# A Helical Minibinder on the Strands of a Glyoxalase-Family Protein

The target is an Actinomycetota protein of the glyoxalase/bleomycin resistance protein/dioxygenase family. Its site consists of strands and adjoining loops, where nonpolar side chains lie among arginines and acidic residues. The binder, an 89-residue miniprotein, meets it mainly through helix 3, with further contacts from the N-terminal loop and helices 1 and 4.

Target sequence: MPRFHHANLGMPPGLDEREGAFLVGVLGYRKLVPPAELVGRAQWYEADDGSQIHLSVDPDHRPAARAHTAIEVDDGVEGRLDTAGVPYRSANAGDLVVIFCDDPAGNHWELRRPLSR

Starting binder: NKNSKESVEKYNKLKKRLEELIKKGDASEKDLKKIFKRIEKLNSDDVRWFIGFAEVQLEENIKSGGSKAISKFLKKIIKRAEKMLKERQ

Modelled complex:
């Protein structure tokens, strides 16, 4: 039975702090220490369920045309996006609020939360 | 500018119109053409985000046993918007 372990996303050099602020401060991930041989070339992050996001430093990184990562998030995410100045669009779909935004490296995100009530 | 007042207003008017048509359960060819014209006025980021929104709406409509006409309408929107985005590359 497969279980999600991690997704590896790209980032150009020099975005380490901004990507960390997005993943930790906006999305709510916890930063991990990568293996010593990867320090400076990768950053690792973990959610409460143990699934991870890895960022690989890639000088040729470009945003995908359509590929994206979808995650479930808490009610506070729009407020944190607003505070961070991250552009986003949201809409209701059934009993969900669905939010689209990009991280500092241009990777595409779909954030899902229940309608509040 | 992704956060410009103009960009946000254009996107929100389009989003509201689509939500209204989904709730109504019916959409005409005239409605479709108006939606296409509005999508063309969006910047590329907003077109991509609107495609994502339309895809989620399609999934929810199918899951909930909603109108097949709305599903067909959403599929046409997605296909046209994907073509528009590709043409801008």
């Amino acid at each position: 039975m497969p279980r999600f372990h991690h997704a590896n996303l790209g980032m150009p050099p020099g975005l380490d702090e901004r990507e960390g602020a997005f993943l930790v401060g906006v999305l709510g991930y916890r930063k991990l220490v990568p293996p010593a041989e990867l320090v400076g070339r990768a950053q690792w992050y973990e959610a409460d369920d143990g699934s991870q996001i890895h960022l690989s430093v890639d000088p040729d990184h470009r945003p995908a045309a359509r590929a994206h990562t979808a995650i479930e998030v808490d009610d506070g995410v729009e407020g944190r996006l607003d505070t961070a100045g991250v552009p986003y669009r949201s809409a209701n779909a059934g009993d969900l609020v669905v939010i689209f935004c990009d991280d500092p490296a241009g990777n595409h995100w779909e954030l899902r939360r229940p309608l509040s009530r | 500018n992704k956060n410009s007042k103009e960009s946000v207003e254009k996107y929100n008017k389009l989003k509201k119109r689509l939500e209204e048509l989904i709730k109504k359960g019916d959409a005409s060819e005239k409605d479709l053409k108006k939606i296409f014209k509005r999508i063309e006025k969006l910047n590329s980021d907003d077109v991509r985000w609107f495609i994502g929104f339309a895809e989620v709406q399609l999934e929810e409509n199918i899951k909930s046993g909603g109108s097949k006409a709305i599903s067909k309408f959403l599929k046409k929107i997605i296909k046209r918007a994907e073509k528009m985005l590709k043409e801008r590359q």

All structures and binding effects described here come from prediction, not experiment. Each round is compared with the reference, the best design so far, and its substitutions carry forward only if the variant replaces that reference.

## The N-terminal loop and the arginine contacts

Round 1 makes N3Y in the binder's N-terminal loop, where asparagine rests against target P87. For this substitution, predicted binding worsens greatly. The model cannot place the variant reliably, so the cause is uncertain, though the ring may be too bulky here.

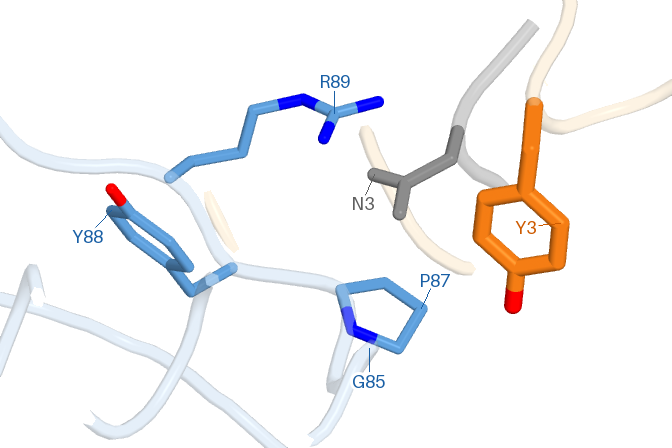
N3Y laid onto the earlier pose, with the old side chain gray, the new one orange, and target G85, P87, Y88 and R89 blue. The close-ups each come from a single predicted structure, whose polar contacts are dashed; the description keeps to bonds found in a majority of the models.

Round 2 tests E55Q in helix 3, where glutamate forms a salt bridge with target R66. In this variant the modelled interaction is much weaker, and no dependable complex emerges. Glutamine is similar in size but neutral, which suggests that the charge matters.

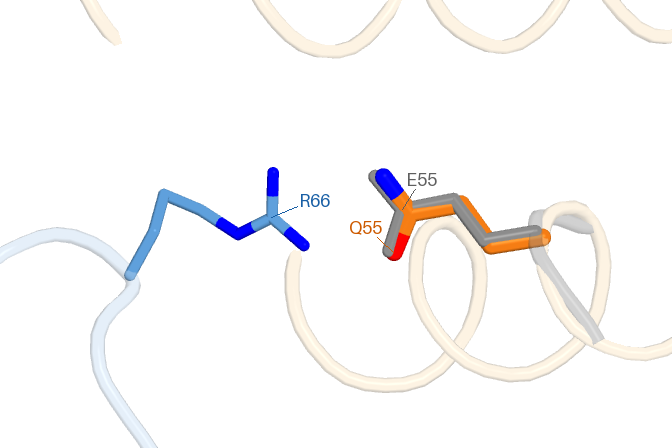
E55Q superimposed on the earlier pose, beside target R66.

Round 3 applies D46G to the helix 3 aspartate paired with target R89. The model estimates a large loss of binding and leaves the binder's position unresolved. Glycine cannot form the salt bridge and may also loosen the helix.

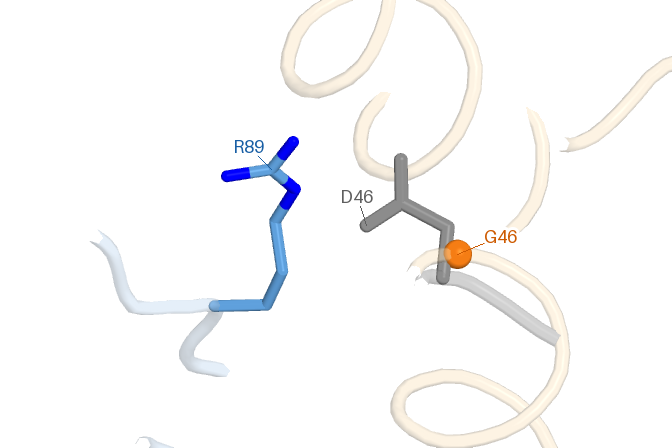
D46G laid onto the earlier pose, beside target R89.

Round 4 combines D46E, W49F and E55Y. The original acids pair with target R89 and R66, while the tryptophan lies against P87, R89, F100 and C101. With all three substitutions, engagement is expected to be severely impaired. No reliable arrangement is found. Losing the charge at position 55 could suffice, but the effects cannot be separated.

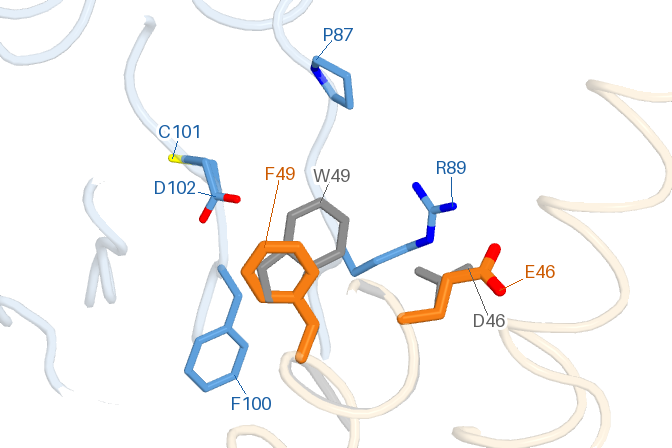
W49F and D46E on the earlier pose, with target P87, R89, F100, C101 and D102.

Round 5 examines E82R in helix 4, at another glutamate paired with target R66. The predicted call is sharply reduced binding, without a trustworthy placement. Turning an attraction into a repulsion between arginines is the likely cause.

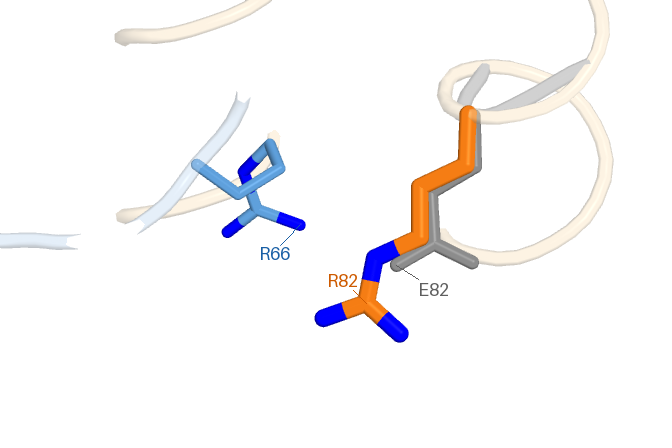
E82R superimposed on the earlier pose, near target R66.

## The face of helix 3

Round 6 makes E60V, where the binder's glutamate leans on target A93 and G94. Here predicted binding improves, and the variant becomes the reference. Valine keeps only the A93 contact. A small nonpolar group plausibly suits this alanine better than a carboxylate with no salt-bridge partner on the target.

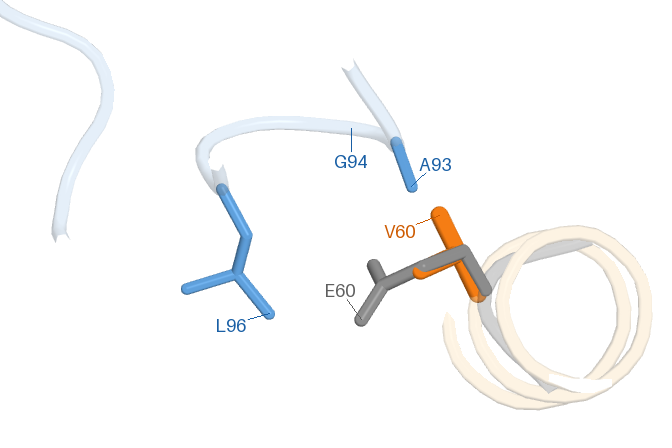
E60V with target A93, G94 and L96.

Round 7 combines Y11W, W49Y and G52L. Binder Y11, in helix 1, rests on target R89, W49 covers the patch around F100, and G52 only grazes F100. In this variant the modelled interaction is roughly preserved, and the reference stays.

W11 keeps the R89 contact and hydrogen-bonds to the target's S90 backbone. Y49 gives up P87 but bonds to target D102, and L52 settles against F100. Elsewhere, binder D46, F53 and E82 gain packing while V56 loses target V98. Gains and losses may cancel, so added contacts alone do not mark an improvement.

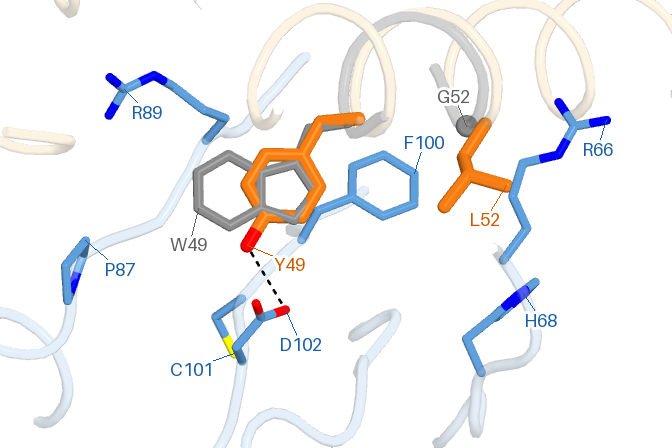
W49Y and G52L among target residues including P87, R89, F100 and D102.

Round 8 tests D45L, replacing a binder aspartate close to the like-charged target D102. The model estimates diminished binding. Leucine scarcely reaches D102, binder I51 loses target R66, and binder N3 gains a hydrogen bond to R89. These shifts do not clearly explain why removing an apparent repulsion is costly.

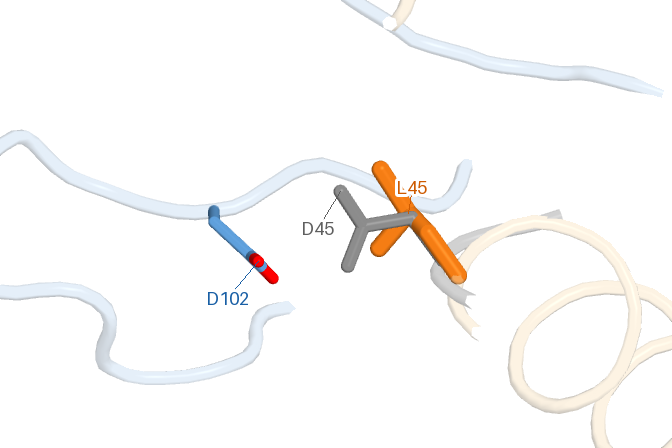
D45L beside target D102.

Round 9 introduces V56R, where valine sits against target A93 and V98. If the binder takes on this arginine, its engagement is predicted to fall steeply. The model settles on no dependable complex, probably because a long, charged side chain fits poorly on a nonpolar patch near target R112.

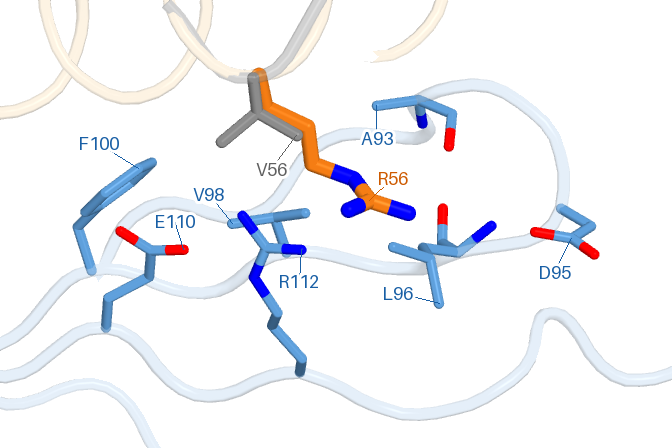
V56R on the earlier pose, with target residues including A93, V98, F100 and R112.

## Around target R89, D102 and R66

Round 10 examines K2S in the N-terminal loop. In the current reference, this lysine's only contact is a backbone hydrogen bond to target R89. The prediction is much stronger binding, and K2S joins E60V in the reference.

Serine keeps that bond and nestles against target P87, while binder N3 gains a hydrogen bond to the G85 backbone. Binder K15 and Q57 lose their packing against A91 and A93, respectively. A short, neutral residue may let the loop lie closer while removing a positive charge near R89.

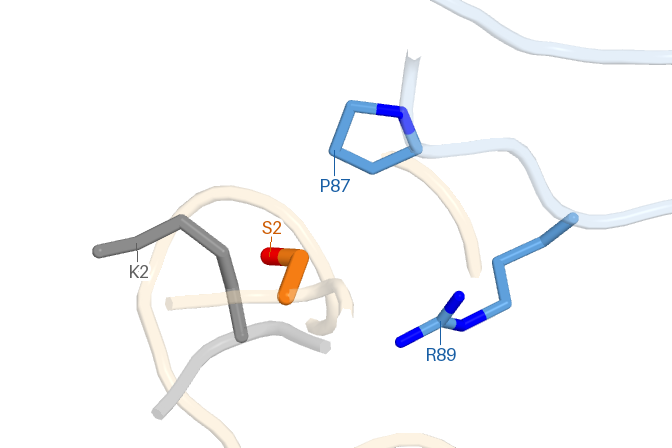
K2S with target P87 and R89.

Round 11 makes R48Q in helix 3. The arginine forms a salt bridge with target D102 and both touches and hydrogen-bonds to H108. With this substitution, computed binding worsens. Glutamine still touches H108 and finds a hydrogen bond to target R66, which apparently does not repay the lost polar contacts.

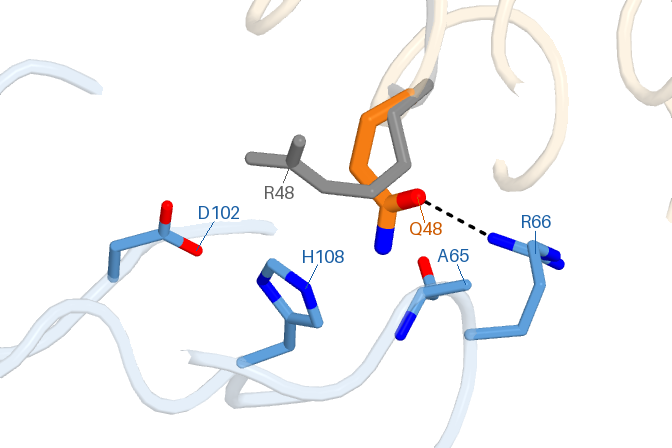
R48Q with target A65, R66, D102 and H108.

Round 12 tests E55W, again replacing a glutamate paired with target R66. In this variant the predicted interaction is greatly weakened and the placement unreliable. Since glutamine also fares badly here, lost charge is a simpler explanation than added bulk.

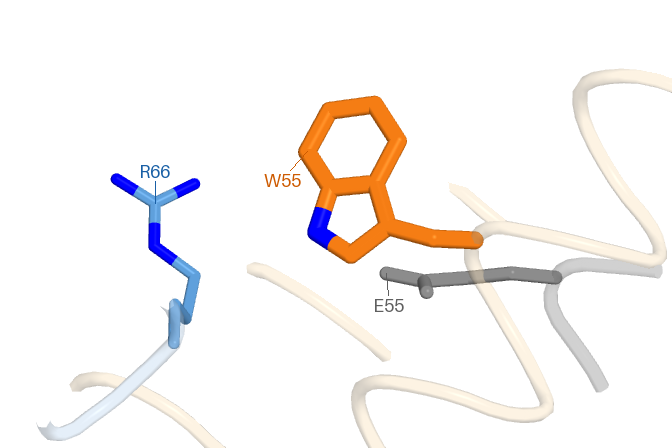
E55W beside target R66.

Round 13 combines D46H, R48E and I51L. Binder D46 and R48 pair with target R89 and D102, and I51 lies against R66. The model estimates a severe drop in binding and offers no credible pose. Both salt bridges are presumably lost, and E48 may repel D102, but no single substitution can be blamed.

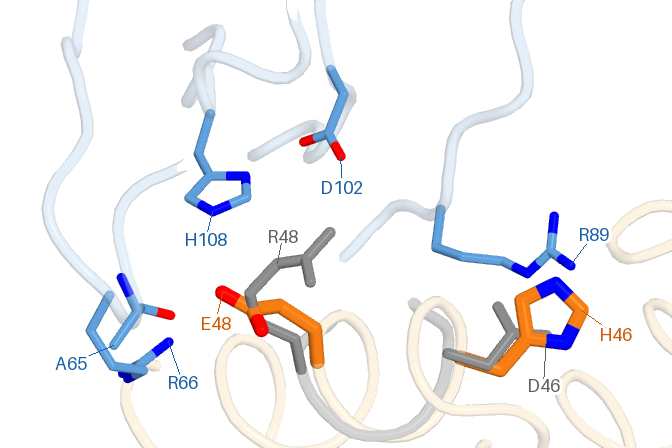
R48E and D46H on the earlier pose, with target A65, R66, R89, D102 and H108.

## Along the target strand from R89 to A93

Round 14 brings together I51L, F53A and S64K. Binder I51 touches target R66, F53 touches A91, and S64 has no consistent contact. With these substitutions, engagement is expected to be enhanced, and all three enter the reference.

L51 keeps the R66 contact, whereas A53 and K64 only brush the target. Binder K15 regains A91, E19 bonds to the N92 backbone, and W49 reaches Y88, although R48 loses its hydrogen bond to H108. Removing the phenyl ring might let the helices sit closer, but no variant isolates that change.

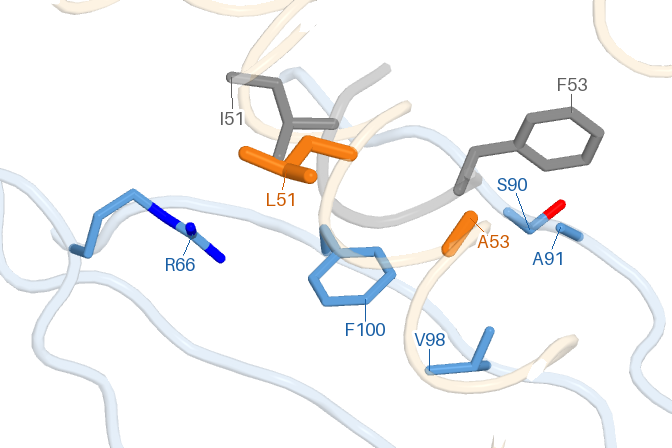
F53A and I51L with target R66, S90, A91, V98 and F100.

Round 15 examines Y11I, at the helix 1 tyrosine lying against target R89. The predicted call is a large reduction in binding. Isoleucine still touches R89, but binder S2 loses P87 and N3 loses its bond to G85. A flat ring may support the arginine, and the nearby binder loop, in a way that a branched side chain cannot.

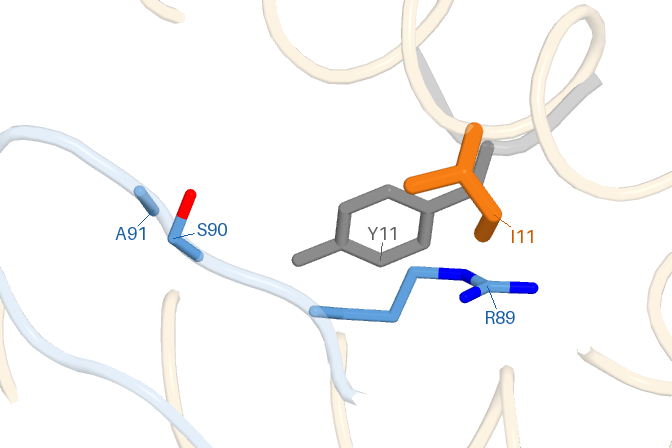
Y11I with target R89, S90 and A91.

Round 16 makes Y11Q at the same contact with target R89. For this substitution, modelled binding worsens greatly. Glutamine keeps the contact, binder S7 bonds to R89, and K15 touches S90, yet S2 again leaves P87. Together with the tolerance of tryptophan in round 7, albeit alongside other substitutions, this suggests a preference for an aromatic ring.

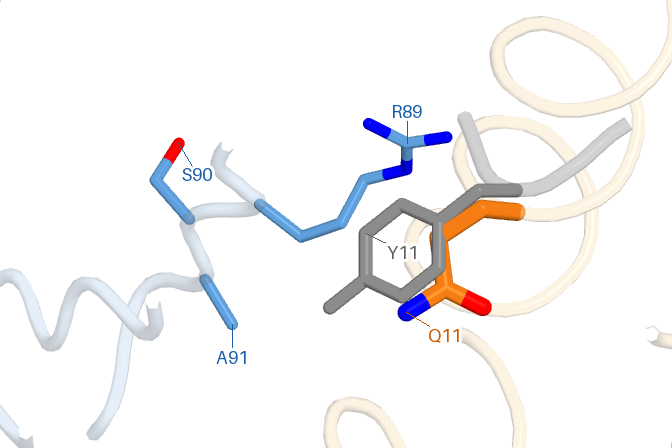
Y11Q with target R89, S90 and A91.

## The interface as a whole

The best design is that of round 14. It carries K2S, I51L, F53A, E60V and S64K, and is predicted to bind far better than the starting binder, with a confidently modelled interface.

Final binder: NSNSKESVEKYNKLKKRLEELIKKGDASEKDLKKIFKRIEKLNSDDVRWFLGAAEVQLEVNIKKGGSKAISKFLKKIIKRAEKMLKERQ

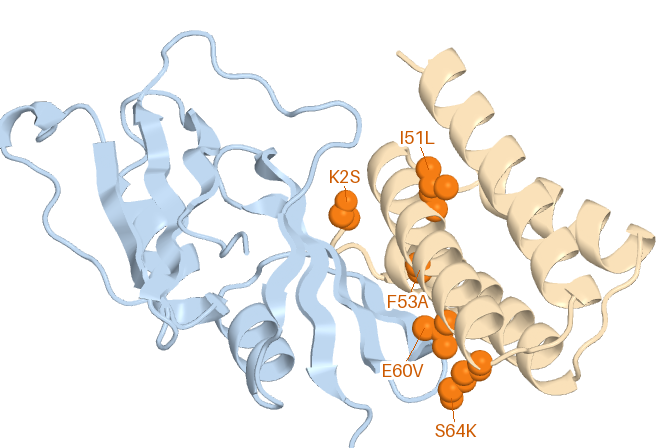
The final complex, with the target pale blue, the binder pale orange, and side chains that differ from the start as orange spheres.

The predictions favor a binder that complements this target's charges, with acids at binder positions 55 and 82 for R66, aspartate at 46 for R89, and arginine at 48 for D102. They also favor an aromatic ring at 11 against R89. Binder W49 spans the patch from target P87 to C101, though its replacements are tested only in combination.

Compact side chains are preferred elsewhere: serine at 2 and asparagine at 3 beside target P87, and valines at 56 and 60 beside A93. Binder L51, A53 and K64 are supported only as a set. The predictions disfavor neutralizing or reversing these salt bridges, placing a large ring at 3 or arginine at 56, and exchanging D45 for leucine merely because it lies near a like charge.